Q: A glutamate on yeast PSF3, a subunit of the GINS DNA replication complex, hydrogen-bonds to the backbone of a loop in this 64-residue minibinder.

The target is: MTSNYFDLDDILSDGEKIPCRFNITVPGLGYLEGNPGKSIAKDTKIELPLWLAEILAICELSEDSQQSFIDLSQPDFINYKVINAIKTNAVNIDLHSILTNYYKLSEKWASMFNDVELIEVVMQMLKERSFEINNYASNASKQINNNFIFSLDEFEKKLFKVTSDSNKQMRKWLKD

The starting binder is: SLEELRELFREQIRRLARSSGVGSLLEDAVEEFADIVIDSWVENDNPNDEIALKFLERLAAVAR

Co-folded model of the target and the binder:
Amino acid sequence: MTSNYFDLDDILSDGEKIPCRFNITVPGLGYLEGNPGKSIAKDTKIELPLWLAEILAICELSEDSQQSFIDLSQPDFINYKVINAIKTNAVNIDLHSILTNYYKLSEKWASMFNDVELIEVVMQMLKERSFEINNYASNASKQINNNFIFSLDEFEKKLFKVTSDSNKQMRKWLKD
Amino acid sequence: SLEELRELFREQIRRLARSSGVGSLLEDAVEEFADIVIDSWVENDNPNDEIALKFLERLAAVAR
Repeated sequence: MTSNYFDLDDILSDGEKIPCRFNITVPGLGYLEGNPGKSIAKDTKIELPLWLAEILAICELSEDSQQSFIDLSQPDFINYKVINAIKTNAVNIDLHSILTNYYKLSEKWASMFNDVELIEVVMQMLKERSFEINNYASNASKQINNNFIFSLDEFEKKLFKVTSDSNKQMRKWLKD
Repeated sequence: SLEELRELFREQIRRLARSSGVGSLLEDAVEEFADIVIDSWVENDNPNDEIALKFLERLAAVAR
């Protein structure tokens, strides 16, 4: 049996959510808020995964209108408090608790809205944290009970693991 | 050569970025991370060029 065209459970699972508001009543979308077979009303506020919010935000209501199906609110992970904390001391910010996939979603947001300032801030943050990631990955004794290691987002955890594993293998191999 | 091994590690890190959903807008920073790691092994942790070459050869083998 074939799933619905948009299998909602798969679509909404694991997605990072963005606050959205519908600009018009849309027939048949009530299932997004638990009302299958109904319309979703104008001005309904709902959190949607970013990939879906992107699609709905770029779809125009008419060919000569600049208005889309939804408006997006600025998400908390890029609000001014977070951005200022990054600029002040990127190494001390706890990215893991702000957003587990911070680099992925911040890049996607910046791309969607052509936010050059955001991508510059995030790029500089990764460069600064990269020195610390390598510093801890190259010295196993520094890794125990370290707040910086606990602050890493998922991408940084992968960078840390690949580098740490490479260092461990190299040292083991050289002792032969 | 060292430059071949450096490029192999950069490619490994680029693949990791792509699998994590990190794309071209952050590419400069991703490649800088790879350079930081390689430079650290060659310049800061290795008083002996032989050890650095063995490490880079191992990374190249893993990257394939």

How do they fit together?

A: That glutamate, E107, holds binder residues 23 to 26. The binder's first helix lies against target F155 and L159, its second runs along M123 to N134, and its third reaches M170 and L174. All structures and changes in binding here are computed predictions, with no measurement to confirm them. Each design is made from the best one so far, the template.

Q: What does A29->W do?

A: It underperforms the template by a wide margin in silico. Binder A29, in helix 2, fits against target M123, L126 and K127. With tryptophan there is no reliable placement of the binder, which suggests the indole has too little room.

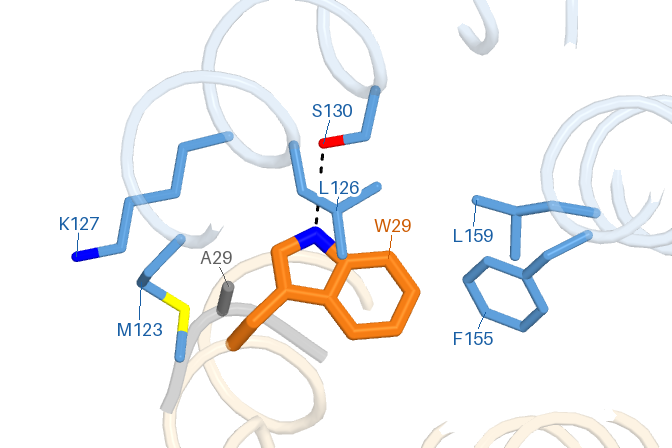
A29->W is shown with the old side chain gray, the new one orange and target residues, including M123, L126 and K127, blue. Throughout, dashed lines are the polar contacts of just the one model drawn; only those that persist from model to model count as bonds in the text.

Q: And D28->H + K54->F?

A: The pair underperforms in silico. Binder position 28 only grazes target M123 either way. F54 settles on target W173, which the lysine merely brushed, but binder L16 loses target V162 and A29 loses K127. Neither mutation can be blamed individually.

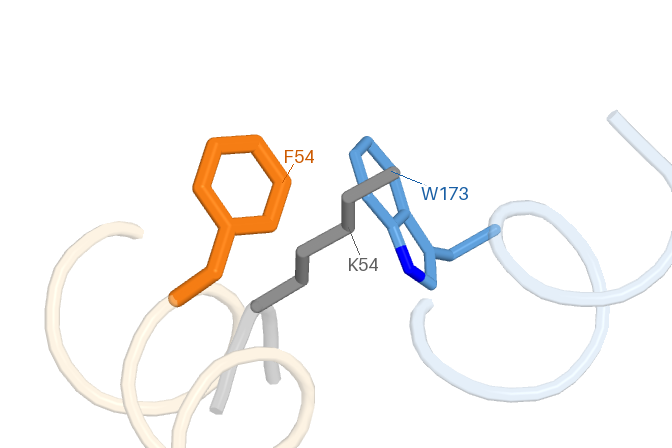
K54->F is shown beside target W173.

Q: What about S20->N?

A: This design outperforms the template in silico and replaces it. In helix 1, asparagine keeps serine's contact with target F155 and hydrogen bond to K158, and also rests against that lysine. The longer polar side chain may fit more snugly. Elsewhere, binder V22 gains target Y103, and D45 gains L174.

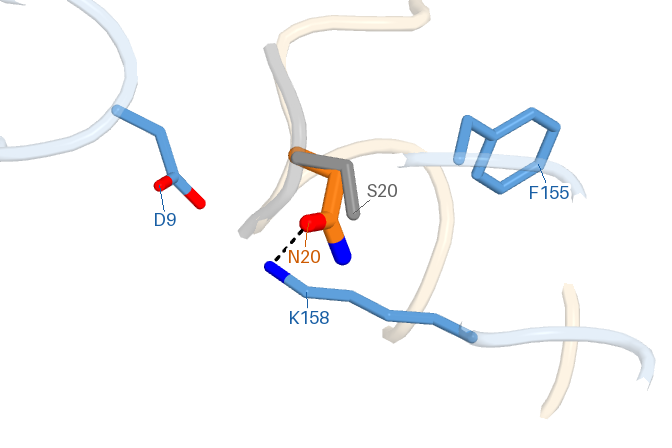
S20->N is shown with target F155 and K158.

Q: How does F55->N fare?

A: In silico, it underperforms. The phenylalanine in helix 3 covers target S166 and M170, whereas asparagine finds no lasting partner, and binder K54 leaves target W173. Lost nonpolar contact probably costs this template.

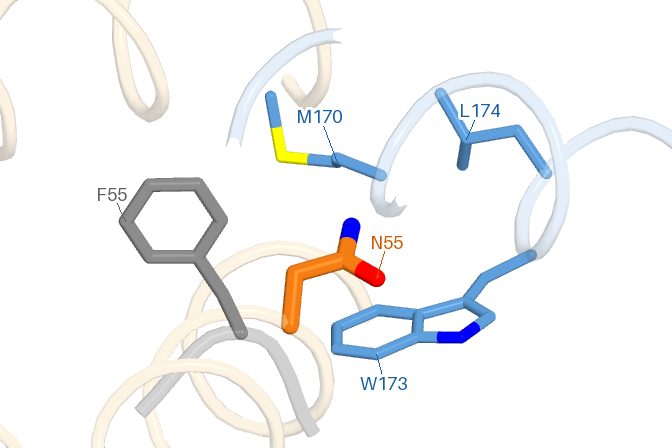
F55->N is shown with target M170, W173 and L174.

Q: And D45->F?

A: It ties with the template in silico and is not kept. Binder D45 already touches target M170 and L174. The ring adds R171, perhaps offset by binder K54 losing target W173.

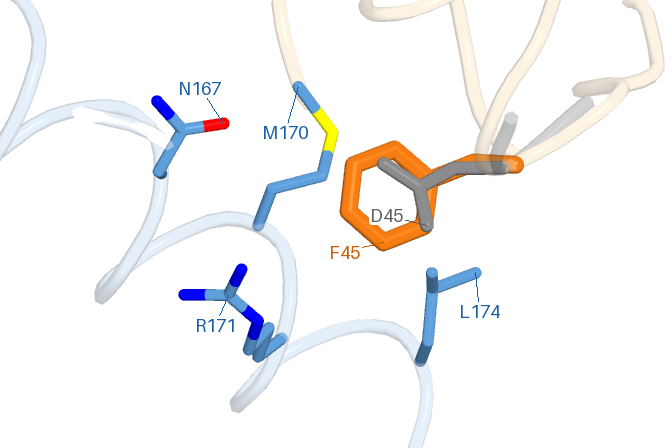
D45->F is shown with target M170, R171 and L174.

Q: What happens with A29->V + V37->A?

A: The design underperforms heavily in silico, with no dependable bound structure. Branched valine may crowd target M123, L126 and K127, while alanine may fall short of V37's target partners, N134 and T163. Either or both could be responsible.

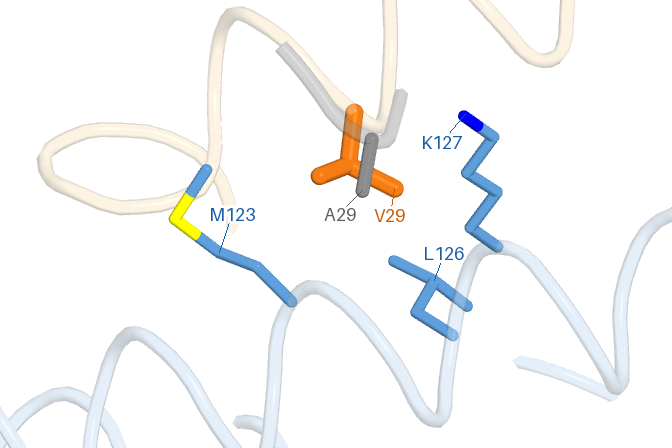
A29->V is shown with target M123, L126 and K127.

Q: What about G21->L?

A: It greatly underperforms in silico, and the binder's position becomes uncertain. This loop glycine hardly meets target K104 and E107, so contacts don't explain the loss. The turn may need backbone angles that glycine adopts most easily.

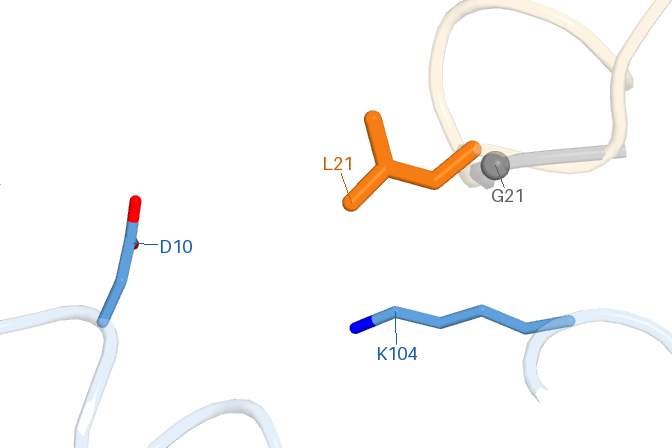
G21->L is shown with target D10 and K104.

Q: And L26->P?

A: Proline underperforms severely in silico, leaving no convincing complex. Binder L26 nestles among target Y103, I119, V122 and M123 while its backbone hydrogen-bonds to E107. Proline lacks both leucine's reach and an amide hydrogen, so it plausibly disrupts both interactions.

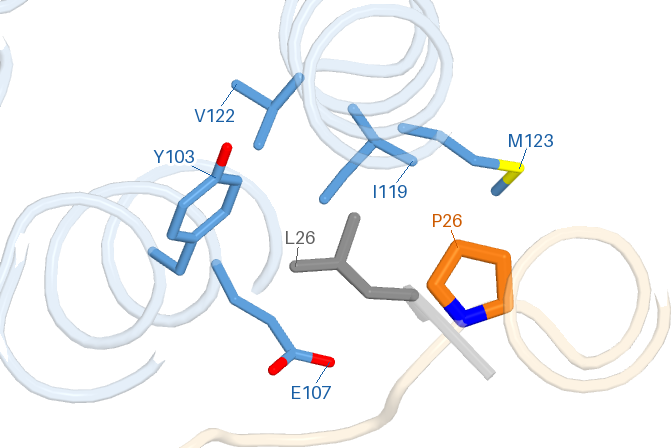
L26->P is shown with target Y103, E107, I119, V122 and M123.

Q: What does L16->N + K54->V give?

A: A design that underperforms by far in silico and cannot be placed reliably. Binder L16 normally lies on target K158, L159 and V162, and K54 on W173. A polar amide probably suits leucine's greasy patch poorly, though its effect is not isolated.

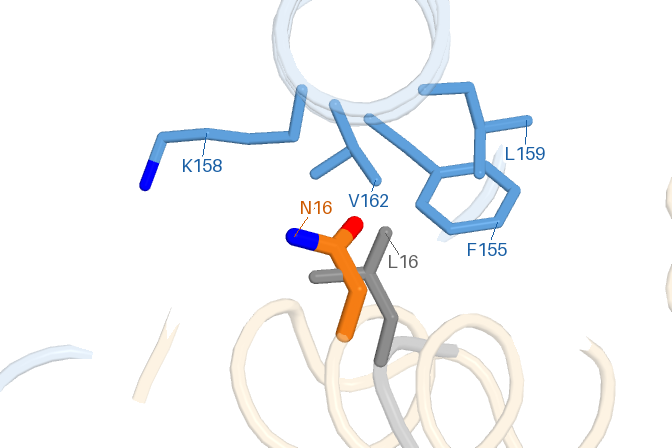
L16->N is shown with target K158, L159 and V162.

Q: How about I13->Y + E32->F + F55->N?

A: Together they outperform the template in silico, and all three carry forward. Where binder I13 only skimmed target L159, tyrosine lies against L159 and V162 and hydrogen-bonds to T163. F32 gives up the salt bridge to target K127 but keeps touching it and adds F131. N55 meets target M170 and W173, and binder N20 loses its hydrogen bond. Since F55->N underperforms alone, the new aromatic residues probably supply the gain, in unknown shares.

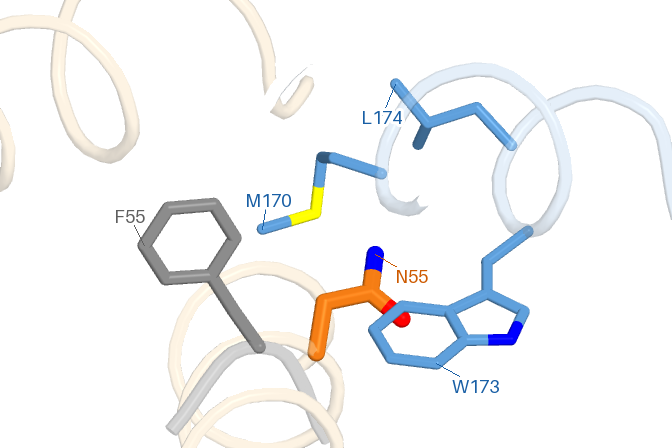
F55->N, one of the three mutations, is shown with target M170, W173 and L174.

Q: And V22->W?

A: In silico it underperforms sharply. The loop valine touches target Y103 and F155, whereas tryptophan exchanges Y103 for K158. Binder L16, A17 and L25 lose target K158, F155 and S111 respectively. Despite some new contacts, the bulk seems to unsettle its neighbours.

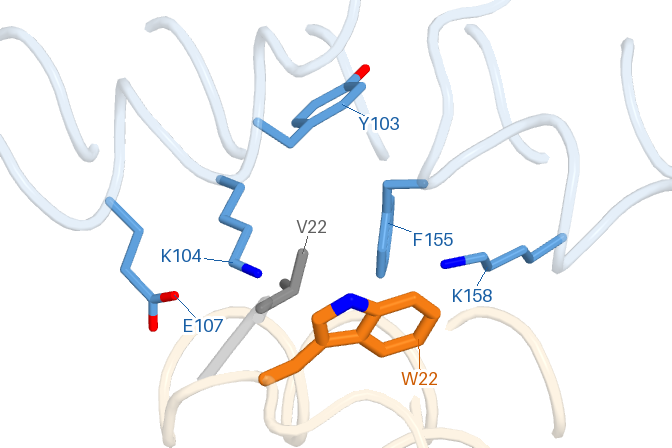
V22->W is shown with target Y103, F155 and K158.

Q: What does R58->Y do?

A: It performs about level in silico, so the template stays. This helix 3 position moves from target W173 to D165, S166 and Q169. Binder I51 and K54 pick up W173 as L59 releases it, apparently an even trade overall.

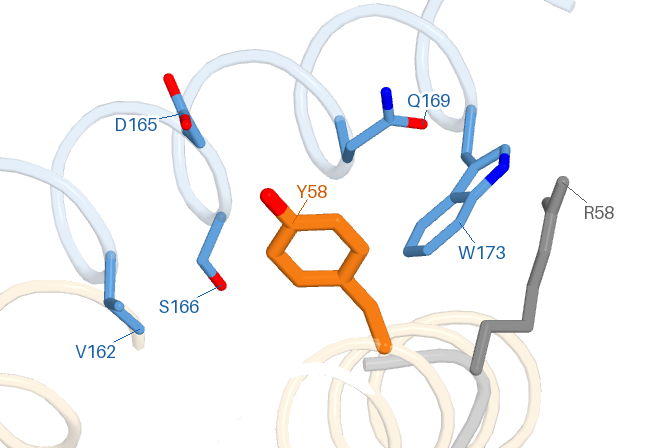
R58->Y is shown with target D165, S166, Q169 and W173.

Q: What about L26->H?

A: Histidine underperforms by a large margin in silico. It hydrogen-bonds to target E107 but lies against K104 and F155, abandoning Y103, I119, V122 and M123. That hydrophobic pocket likely suits leucine much better than a polar ring.

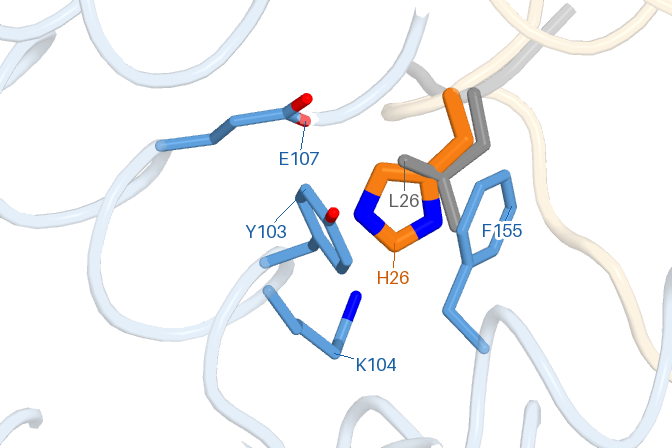
L26->H is shown with target Y103, K104, E107 and F155.

Q: And L25->V?

A: This design greatly underperforms in silico. Binder L25 contacts target S111 and I119 and bonds to E107 through its backbone, while valine only grazes E107. Binder L26 also loses I119, so the shorter, beta-branched side chain may unseat the loop.

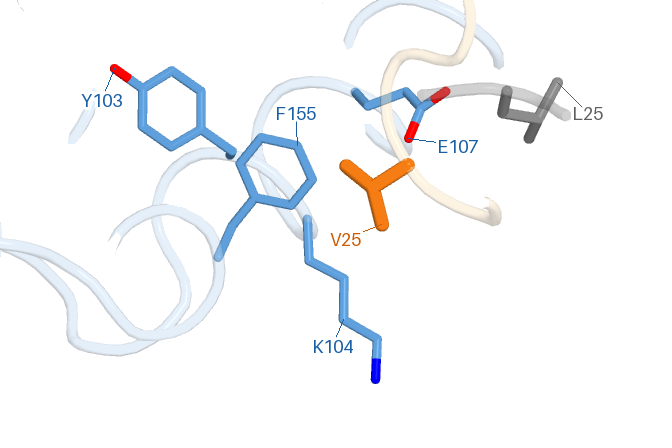
L25->V is shown with target Y103, K104 and E107.

Q: How does A29->Y + V37->D fare?

A: It underperforms drastically in silico, with no trustworthy binding mode. Tyrosine probably overfills the space at target M123, L126 and K127, and aspartate puts a charge where valine met target T163. Their effects cannot be separated.

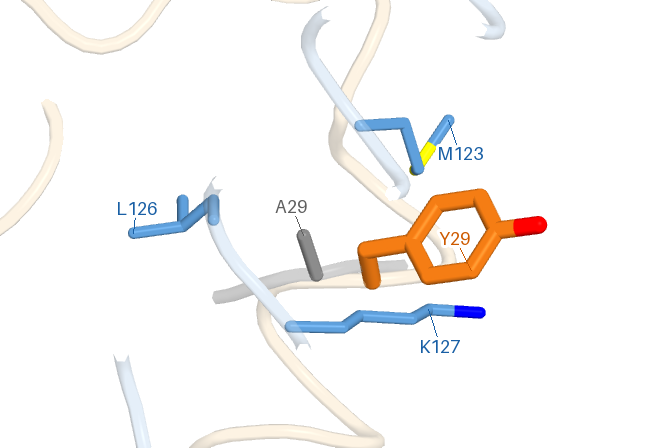
A29->Y is shown with target M123, L126 and K127.

Q: And L26->R + V30->L?

A: The pair underperforms heavily in silico, and no clear docking emerges. Arginine would bring charge into the pocket that binder L26 fills, and a larger residue at 30 might crowd target F155. The other substitutions at 26 make arginine a likely contributor.

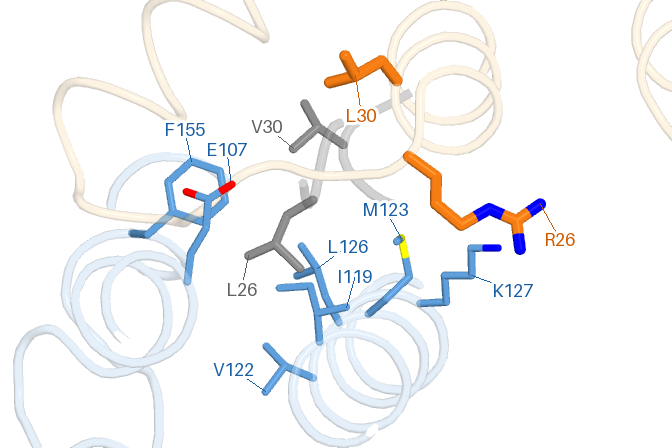
L26->R + V30->L is shown with target E107, I119, V122, M123 and F155.

Q: What about A52->L + R58->F?

A: This design outperforms in silico and becomes the template. Binder position 52 has no persistent target contact before or after. F58 leaves target W173 for D165, S166 and Q169, while binder D45 and P47 gain M170 and I51 gains W173. Tyrosine at 58 reaches the same patch without benefit, so that contact alone is no explanation. The missing hydroxyl, or L52 acting within the binder, may matter.

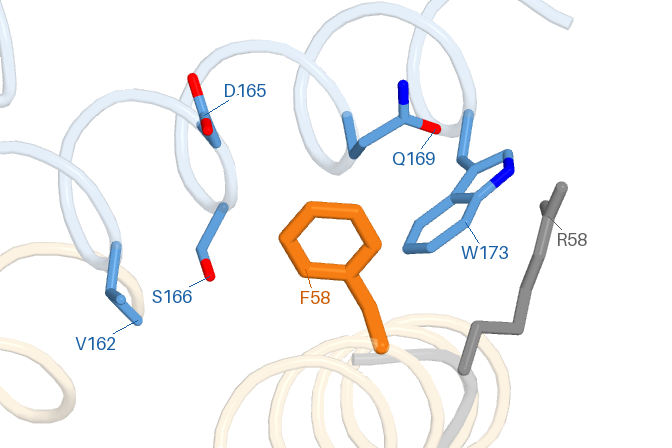
R58->F is shown with target D165, S166, Q169 and W173.

Q: And I51->R + N55->S?

A: In silico, the pair underperforms by far. Binder I51 rests on target W173 and L174, and N55 on W173, but their replacements scarcely reach the target. Binder D45 and P47 also lose M170. Together the mutations seem to loosen the cover over this hydrophobic patch.

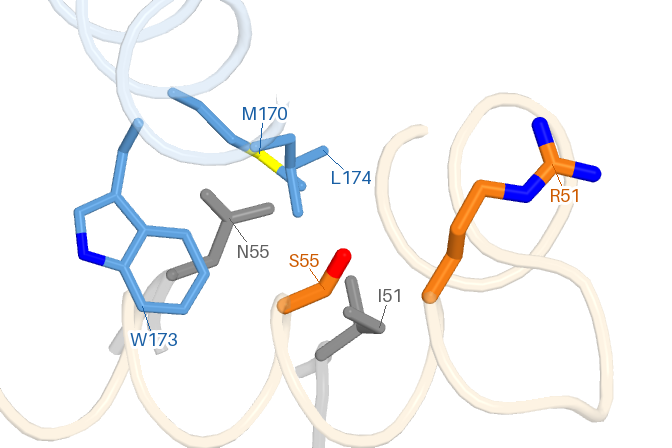
I51->R + N55->S is shown with target M170, W173 and L174.

Q: Which design is best overall?

A: The one carrying I13->Y + S20->N + E32->F + A52->L + F55->N + R58->F. It far outperforms the start in silico, with a confidently predicted interface.

Its sequence is: SLEELRELFREQYRRLARSNGVGSLLEDAVEFFADIVIDSWVENDNPNDEILLKNLEFLAAVAR

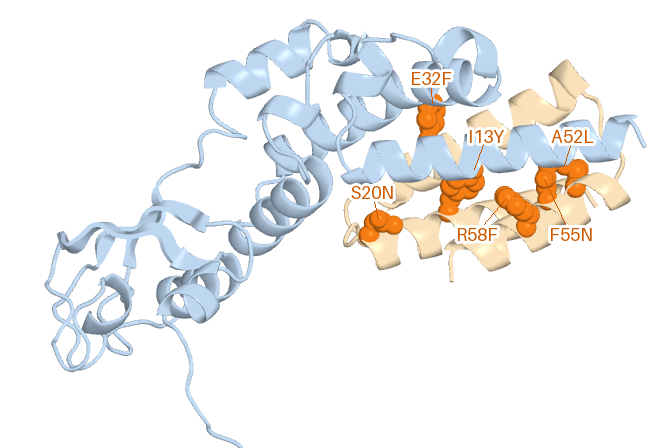
The whole complex is shown with the target pale blue, the binder pale orange and side chains that differ from the start as orange spheres.

Q: What does this target want from a binder?

A: The predictions favor a loop that offers its backbone to target E107, with leucines at binder positions 25 and 26 filling the hydrophobic surface around target I119. Nearby they favor compact residues: glycine at 21, valine at 22 and alanine at 29.

Along the helices, they favor asparagine at 20 beside target K158, and retaining nonpolar L16, V37 and I51, although those three change only in combinations. Aromatic residues at 13, 32 and 58, facing target T163, F131 and Q169 respectively, likewise have support only in combination. Binder F33, I36 and W41 also carry the modelled interface but are untested.

The predictions argue against bulk at 21, 22 or 29, valine at 25, proline or polar residues at 26, and uncovering target M170, W173 and L174.